The target is a YCII-related domain-containing protein from Mycobacteriales, possibly a single domain of it: MALFAVEYTYSDATASARDEHRPKHRAWLGDLVEQGTVRATGPWTDGSGALILVDVADEAAARELMAQDPFAQRDLVDAVRITGWNPVMGVFNS

The starting binder is an antibody Fv: VH: QVQLVQSGAEVKKPGASVKVSCKGSGYIFKLRTIHWVRQAPGQRLEWIGEIDPFDGDTKYNQKFKGRVTLTVDISASTAYMELSSLRSEDTAVYYCAREDSFELGGGLAIWGQGTLVTVSS VL: DVVMTQSPLSLPVTPGEPASISCRSSQSVVDSKGDNYLNWYLQKPGQSPQLLIYGASKRASGVPDRFSGSGSGTDFTLKISRVEAEDVGVYYCMQSLESPLTFGQGTKVEIK

The two are predicted to dock like this:
């Protein structure tokens, strides 16, 4: 299993729709946090996107997982960047 | 196993208030909206309102606005419905329920066992 | 409020035969993306309601495939392909597009 940093980019054009769908998005992420698949998640403080740290086998698994997001299924995420991440120090390095 | 467990039956006089509790277990309580629905004897189901435990946001059926208050206690994983100024027509079974699907309109998949509230003089 | 009207209100059935229940809404319950906010519930005697169908046609988890839903907009149908004794109870449609959420009158299905 490996860690991937998933970065969402949002635009103002989807803000109202994201508000409507956010309870389902949160519920989906919450189940994944409970399972240990999502290690951490939260929006950027300026509202421009989010960081979602996922623990999966590879980048293809990360993309397949993120395709299930209620936000993704409604085309509410403008861009997704997925980067393998090696936690050398801190709370995620085990 | 996701469960919603409600408080026991209540008998009240007209003009009193009742507070029904709904304890959630088996899931992260603050991440799922709790709905309240009642059913008077022999009548259809009637939606009372909903509360999002994440931020306390509420929506009420206007029929009950002013008499119903929905609240949550996150630390106890419990939602509450308080109905005031009770009348005999408020005699009903009161249910809490939540959705299970991640789609909007996914329906109320998980229900509490119901709480009978009887209003009689 | 969106008014939900069911037909028939009483439906005596013989086990093994099909059953069909109609639900009509006073206004469309389809959102701009084409999704139907129409659910079906069964309330068995003495029990809490149980979700059968959501999105007009999607079966909830654990619901047998003899239950199917169809329709769009304002006209919806629940079908039971072969009624079993355990299917007795009151069936409700519900719309969740508009607040307040509203239920139909119920259709009582019972063995004749």
């Amino acid at each position: 299993m490996a860690l991937f940093a998933v970065e969402y980019t949002y635009s103002d054009a989807t803000a109202s729709a994201r508000d409507e769908h956010r309870p389902k998005h949160r519920a989906w992420l919450g189940d994944l946090v409970e399972q240990g698949t999502v290690r951490a998640t939260g929006p950027w403080t300026d509202g421009s996107g989010a960081l979602i740290l996922v623990d999966v086998a590879d980048e293809a698994a990360a993309r397949e997982l993120m395709a299930q997001d209620p936000f993704a299924q409604r085309d509410l995420v403008d861009a997704v960047r997925i980067t393998g991440w090696n936690p050398v120090m801190g709370v995620f390095n085990s | 196993q996701v469960q919603l467990v409600q408080s026991g039956a209540e008998v009240k006089k007209p003009g009193a208030s009742v507070k029904v509790s709904c304890k959630g277990s088996g899931y992260i309580f603050k991440l799922r909206t709790i709905h309240w629905v009642r059913q008077a004897p022999g009548q259809r189901l009637e939606w009372i309102g909903e509360i999002d435990p994440f931020d306390g946001d509420t929506k009420y059926n206007q029929k009950f606005k002013g008499r119903v208050t929905l609240t949550v206690d996150i630390s106890a994983s419990t939602a509450y419905m308080e109905l005031s100024s009770l009348r005999s027509e408020d005699t009903a079974v009161y249910y809490c329920a939540r959705e299970d699907s991640f789609e909007l309109g996914g329906g109320l998949a998980i229900w509490g066992q119901g709480t009978l509230v009887t209003v009689s003089s | 409020d969106v008014v939900m009207t069911q037909s028939p209100l009483s439906l005596p059935v013989t086990p093994g035969e099909p059953a069909s229940i109609s639900c009509r809404s006073s206004q469309s319950v389809v959102d701009s993306k084409g999704d139907n906010y129409l659910n079906w519930y069964l309330q068995k005697p003495g029990q809490s309601p149980q979700l059968l169908i959501y999105g007009a046609s999607k079966r909830a988890s654990g619901v047998p495939d003899r239950f199917s839903g169809s329709g769009s907009g304002t006209d919806f149908t629940l079908k039971i392909s072969r009624v079993e004794a355990e299917d007795v109870g009151v069936y409700y449609c519900m719309q969740s597009l508009e607040s307040p959420l509203t239920f139909g009158q119920g259709t009582k299905v019972e063995i004749k």

The site is mostly helical, comprising target residues between H21 and E34 together with P70, R74 and the loop residue L76. In the starting design, the VH loops cover the first stretch, while CDR-L1 reaches R74. Binder residues carry the prefix VH or VL, and unprefixed residues belong to the target. Numbering is sequential along each chain and follows no antibody scheme. All structures and outcomes are computed predictions, and none is a laboratory measurement.

## Mutant 1

VH T33->I + VL K33->Y changes a CDR-H1 threonine with no consistent target contact and a CDR-L1 lysine that only grazes R74. By the model, the mutant is more likely to bind than the starting design, and it becomes the incumbent. VH I33 rests against P23, while VL Y33 lies along R74 and hydrogen-bonds to its backbone. VH F102 also gains contact with target D31, and VH L31 leaves G30. Both replacements plausibly fill underused space, but their contributions cannot be separated here.

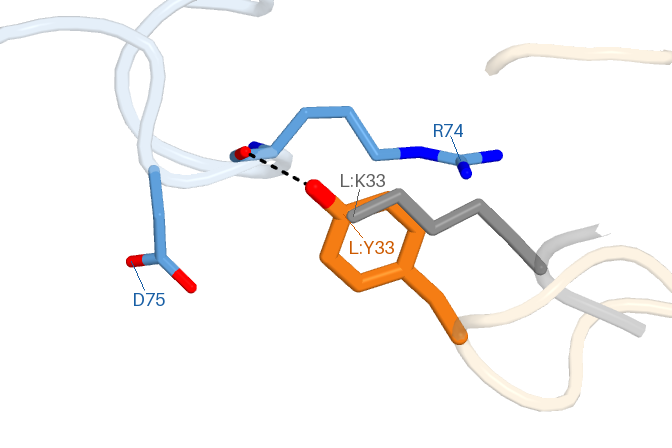
VL K33->Y is shown near R74 and D75, with the old side chain in gray, the new one in orange and target residues in blue. Each close-up shows one of several predicted models, with close polar atoms joined by dashes; the description keeps to bonds found in a majority of the models.

## Mutant 2

In VH I28->L + VH F102->R, the original isoleucine touches E34, and the CDR-H3 phenylalanine sits against A27, W28 and D31. The model finds this mutant far less likely to bind than the incumbent. It cannot place the antibody reliably, so no new contacts can be read. A charged arginine probably suits the largely nonpolar A27 and W28 patch poorly, although the leucine may also contribute.

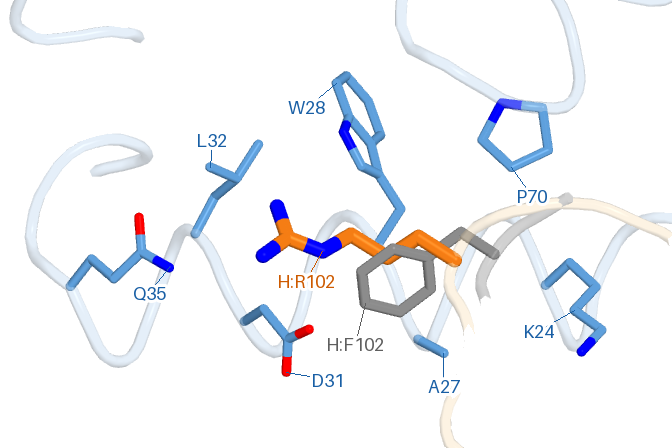
VH F102->R is shown with target K24, A27, W28, D31, L32, Q35 and P70.

## Mutant 3

VL Y33->E + VL D35->W replaces the tyrosine lying along R74 and an aspartate that forms a salt bridge with the same arginine. Predicted binding becomes less likely. Both new side chains merely brush R74, which suggests that CDR-L1 loses much of its hold. A salt bridge gained between VH D52 and R26 apparently does not compensate.

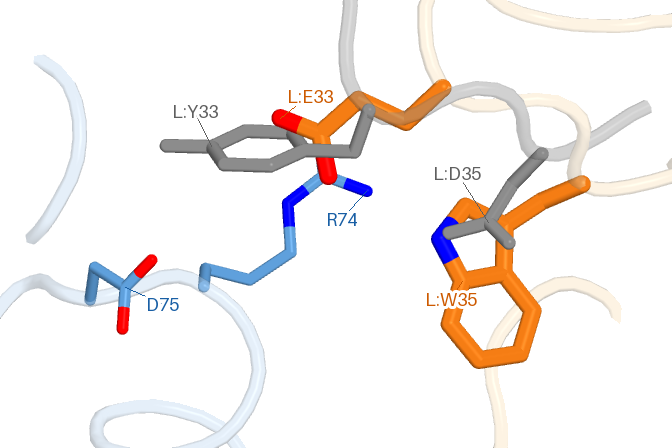
VL Y33->E + VL D35->W is shown with target R74 and D75.

## Mutant 4

VH D52->N + VH F102->M alters a CDR-H2 aspartate in faint contact with P23 and R26, along with the ring covering A27, W28 and D31. This mutant is less likely to bind, by the model. VH N52 only skims P23, while VH M102 keeps the ring's partners. The contacts explain little, though a flexible methionine may fit less well than a flat ring, or the lost charge near R26 may matter.

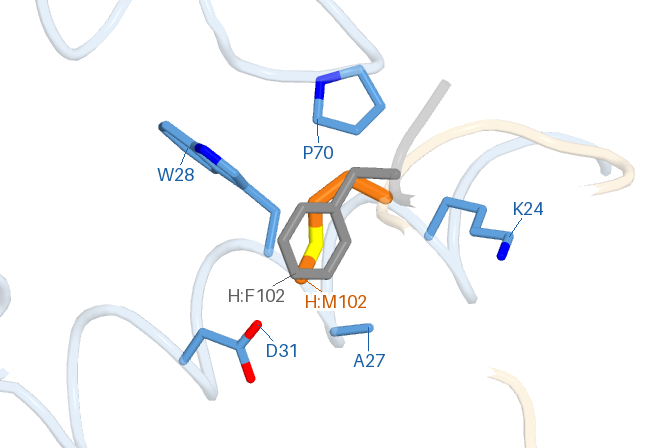
VH F102->M appears beside target K24, A27, W28, D31 and P70.

## Mutant 5

VH E99->T + VL Y33->D replaces the CDR-H3 glutamate that pairs with K24 and the tyrosine bonded to the R74 backbone. The model rates binding as less likely. The antibody shifts: VH T99 has no lasting contact, and VL D33 lies against R74, forming salt bridges with it and K24. VH L31 now meets V33, VH R32 pairs with E34 and VH D52 with R26. However, VH I28 loses E34, VH I33 loses P23 and VL D31 loses its salt bridge to R74. The new charge pairs seem a poor substitute for the earlier arrangement.

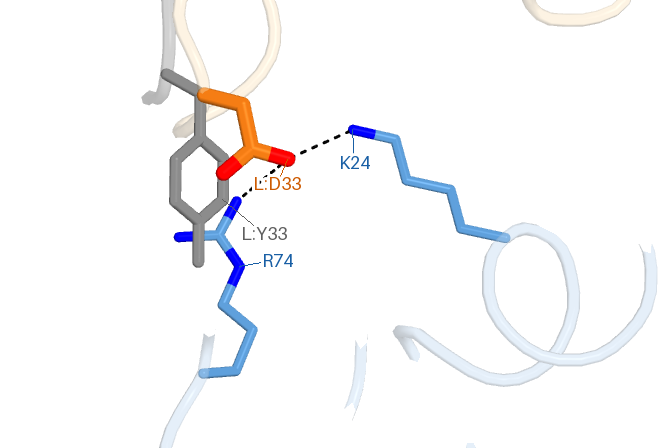
VL Y33->D is shown with target K24 and R74, with the old binder laid onto the new pose.

## Mutant 6

In VH E103->D + VL Y37->K, the original glutamate makes a backbone hydrogen bond with K24, and the CDR-L1 tyrosine hydrogen-bonds to R74. Binding is far less likely, by the model, and no dependable complex emerges. The lysine may repel R74, and the shorter aspartate may unsettle CDR-H3, but neither replacement is tested alone.

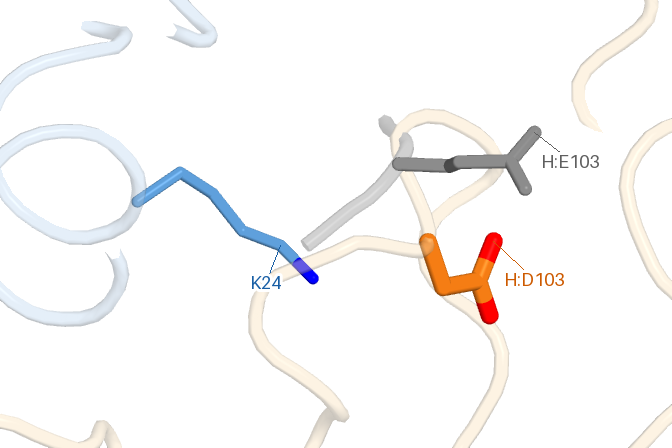
VH E103->D is shown with target K24.

## Mutant 7

VH F54->Y adds a hydroxyl to the CDR-H2 ring that leans on R26. The model finds the mutant about as likely to bind as the incumbent, which is retained. The tyrosine makes the same contact, so the hydroxyl appears to be tolerated without adding anything.

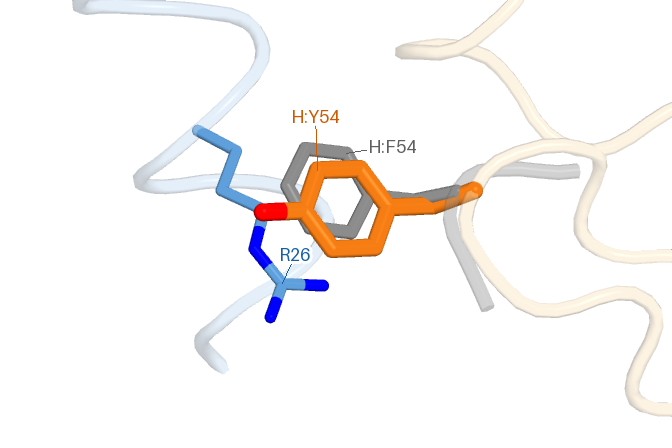
VH F54->Y is shown with target R26.

## Mutant 8

VH F102->Y adds a hydroxyl to the CDR-H3 ring that covers A27, W28 and D31. By the model, this mutant is more likely to bind, and it becomes the incumbent. VH Y102 preserves the packing and hydrogen-bonds to target D31, while VH L31 regains G30. The likely advantage is that tyrosine matches both parts of this patch, with a ring for the nonpolar surface and a donor for the neighboring carboxylate.

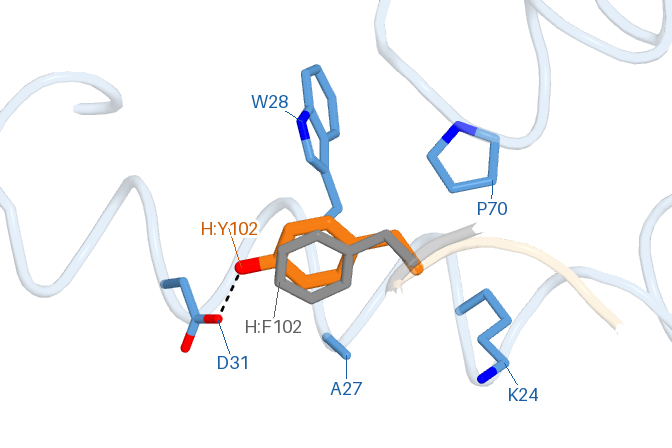
VH F102->Y appears among target K24, A27, W28, D31 and P70.

## Mutant 9

VH F54->Y + VH L104->V changes the ring against R26 and a CDR-H3 leucine that touches H21 and K24. The model judges the mutant more likely to bind, and both replacements pass into the incumbent. VH Y54 stays on R26, VH V104 contacts R74 instead of the leucine's partners, and VH S101 loses its backbone hydrogen bond with K24. The smaller valine may let the loop settle toward R74. The neutral result of mutant 7 points to the valine, but that comparison lacks VH Y102, so the attribution is tentative.

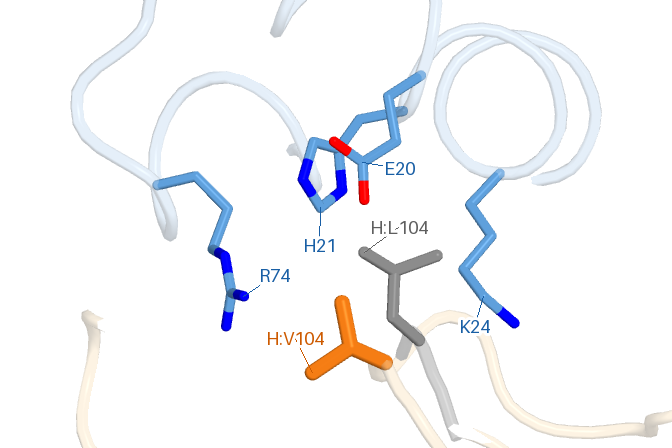
VH L104->V is shown with target E20, H21, K24 and R74.

## Mutant 10

VL Y33->D, now made alone, replaces the tyrosine that lies along R74 and bonds to its backbone. The mutant is predicted to be less likely to bind. VL D33 still touches R74 and forms a salt bridge with it, but the backbone hydrogen bond is gone. The ring's broad surface and reach to the backbone appear to be worth more here than an opposite charge.

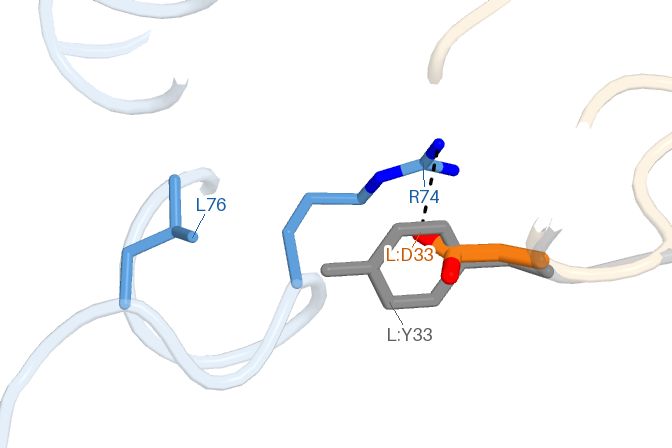
VL Y33->D appears beside target R74 and L76.

## Mutant 11

VH R32->H replaces a CDR-H1 arginine that rests on A27. By the model, binding becomes less likely. The histidine makes only glancing contact with A27 and D31, probably because it is too short to lie across the helix as arginine does.

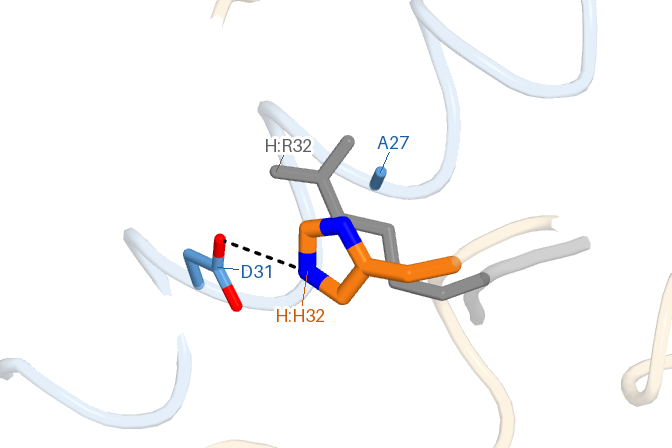
VH R32->H is shown with target A27 and D31.

## Mutant 12

VH E99->Y + VH E103->W exchanges the glutamates that engage K24, the former through a salt bridge and the latter through a backbone hydrogen bond. The model rates this mutant far less likely to bind and finds no convincing placement for it. Removing negative charge around the lysine while crowding CDR-H3 with large rings is a plausible cause.

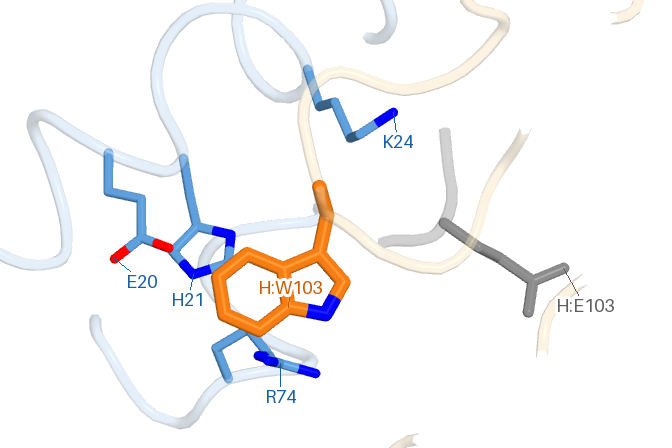
VH E103->W is shown with target E20, H21, K24 and R74, with the mutant laid onto the earlier design's pose.

## Mutant 13

VH Y102->R + VL Y33->R replaces the tyrosine on A27, W28 and D31 and the tyrosine on R74. Binding is far less likely, by the model, and the arrangement of the complex is uncertain. VL R33 would bring positive charge next to R74, and VH R102 would remove the ring from the nonpolar patch. The result echoes mutant 2, although neither isolates VH R102.

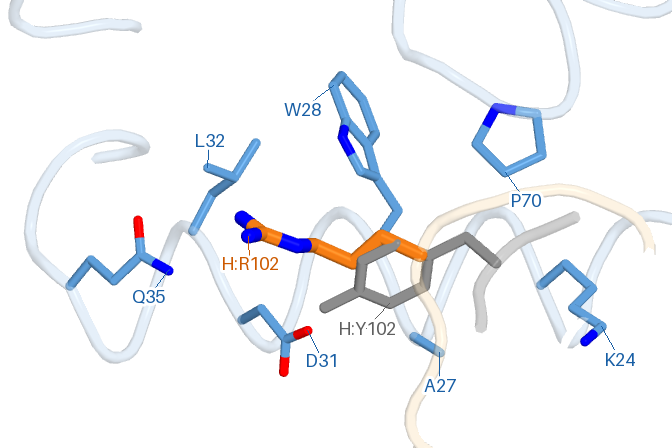
VH Y102->R is shown with target K24, A27, W28, D31, L32, Q35 and P70.

## Mutant 14

VL Y33->G + VL D35->S puts smaller residues in place of the tyrosine along R74 and the aspartate paired with its charge. The model considers the mutant less likely to bind. VL G33 makes no persistent contact, and VL S35 offers R74 a hydrogen bond in place of the salt bridge. As in mutant 3, a looser hold on this arginine is the probable cost.

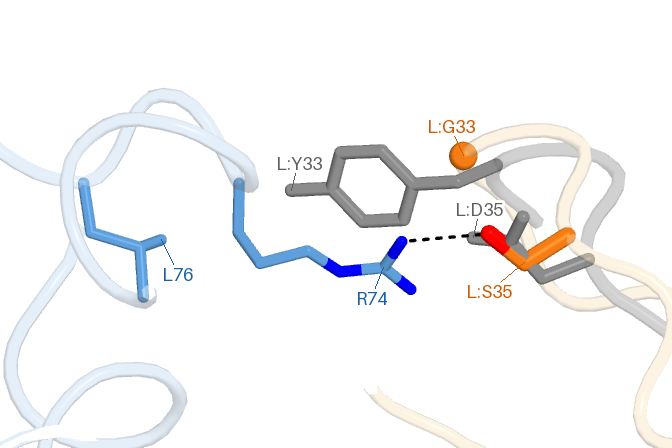
VL Y33->G + VL D35->S appears with target R74 and L76.

## Mutant 15

VH E99->L puts a nonpolar side chain in place of the glutamate that pairs with K24. The mutant is far less likely to bind, by the model, which yields no trustworthy pose. Leucine presumably leaves the lysine's charge uncompensated in the interface. Mutant 5 also lacks this glutamate but suffers less, perhaps because VL D33 pairs with K24 there.

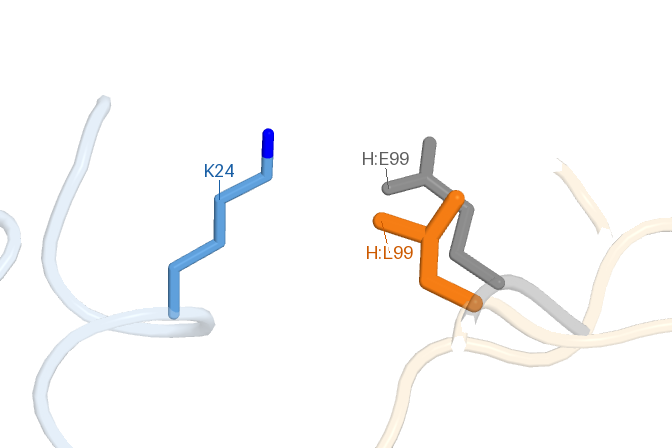
VH E99->L is shown with target K24.

## Mutant 16

VH I33->W enlarges the CDR-H1 side chain that rests against P23. The model finds binding far less likely. The tryptophan still touches P23, and VH S101 recovers its backbone hydrogen bond with K24, so the contacts do not account for the decline. The indole may simply be too bulky for this position.

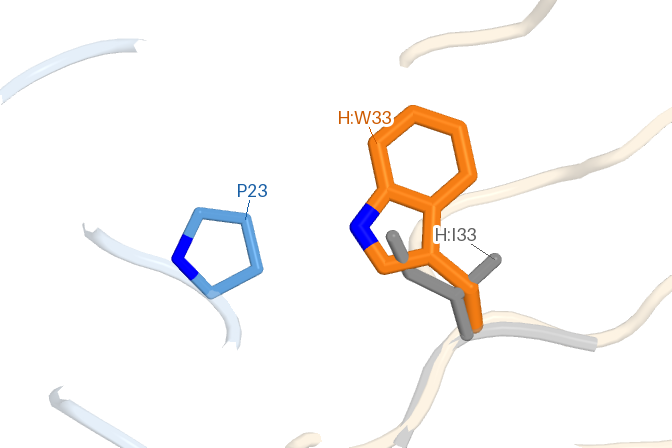
VH I33->W is shown with target P23.

## The final design

The best design is mutant 9, which carries VH T33->I + VH F54->Y + VH F102->Y + VH L104->V + VL K33->Y. By the model, it is far more likely to bind than the starting design, and its interface is predicted with moderate confidence.

Its sequence is: VH: QVQLVQSGAEVKKPGASVKVSCKGSGYIFKLRIIHWVRQAPGQRLEWIGEIDPYDGDTKYNQKFKGRVTLTVDISASTAYMELSSLRSEDTAVYYCAREDSYEVGGGLAIWGQGTLVTVSS VL: DVVMTQSPLSLPVTPGEPASISCRSSQSVVDSYGDNYLNWYLQKPGQSPQLLIYGASKRASGVPDRFSGSGSGTDFTLKISRVEAEDVGVYYCMQSLESPLTFGQGTKVEIK

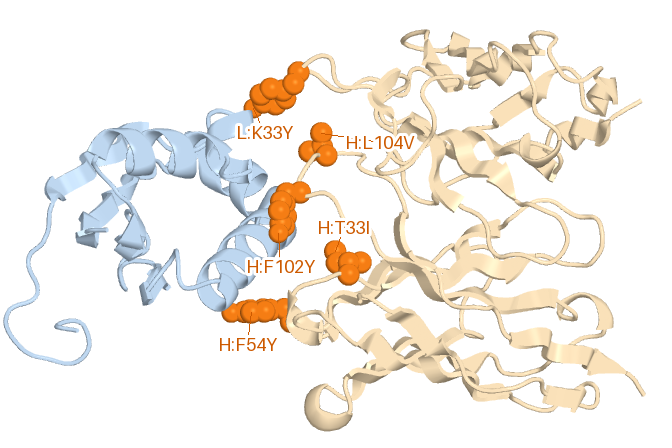
The final complex is shown with the target in pale blue, the binder in pale orange and the side chains that differ from the start as orange spheres.

## What the target wants

The predictions favor a binder that meets K24 and R74 with acidic residues and covers the nearby helical surface with side chains of suitable size. In CDR-H3, this means VH E99 for the salt bridge to K24 and VH Y102 for a ring on A27 and W28 with a hydrogen bond to D31. VH E103 adds a backbone hydrogen bond with K24. Around R74, the favored arrangement combines the ring and hydrogen bond of VL Y33, the negative charges of VL D31 and VL D35, and the compact VH V104. Elsewhere, the model prefers a medium-sized nonpolar residue, VH I33, on P23 and the long VH R32 across A27. Either VH F54 or VH Y54 serves against R26, with VH D52 supplying a salt bridge in the final design.

Single replacements argue against leucine at VH 99, tryptophan at VH 33, histidine at VH 32 and aspartate at VL 33. Paired replacements argue, less specifically, against arginine at VH 102, large rings in place of the CDR-H3 glutamates, loss of VL D35 and added positive charge near R74. In these predictions, a new salt bridge does not make up for losing a well-placed ring and its hydrogen bond.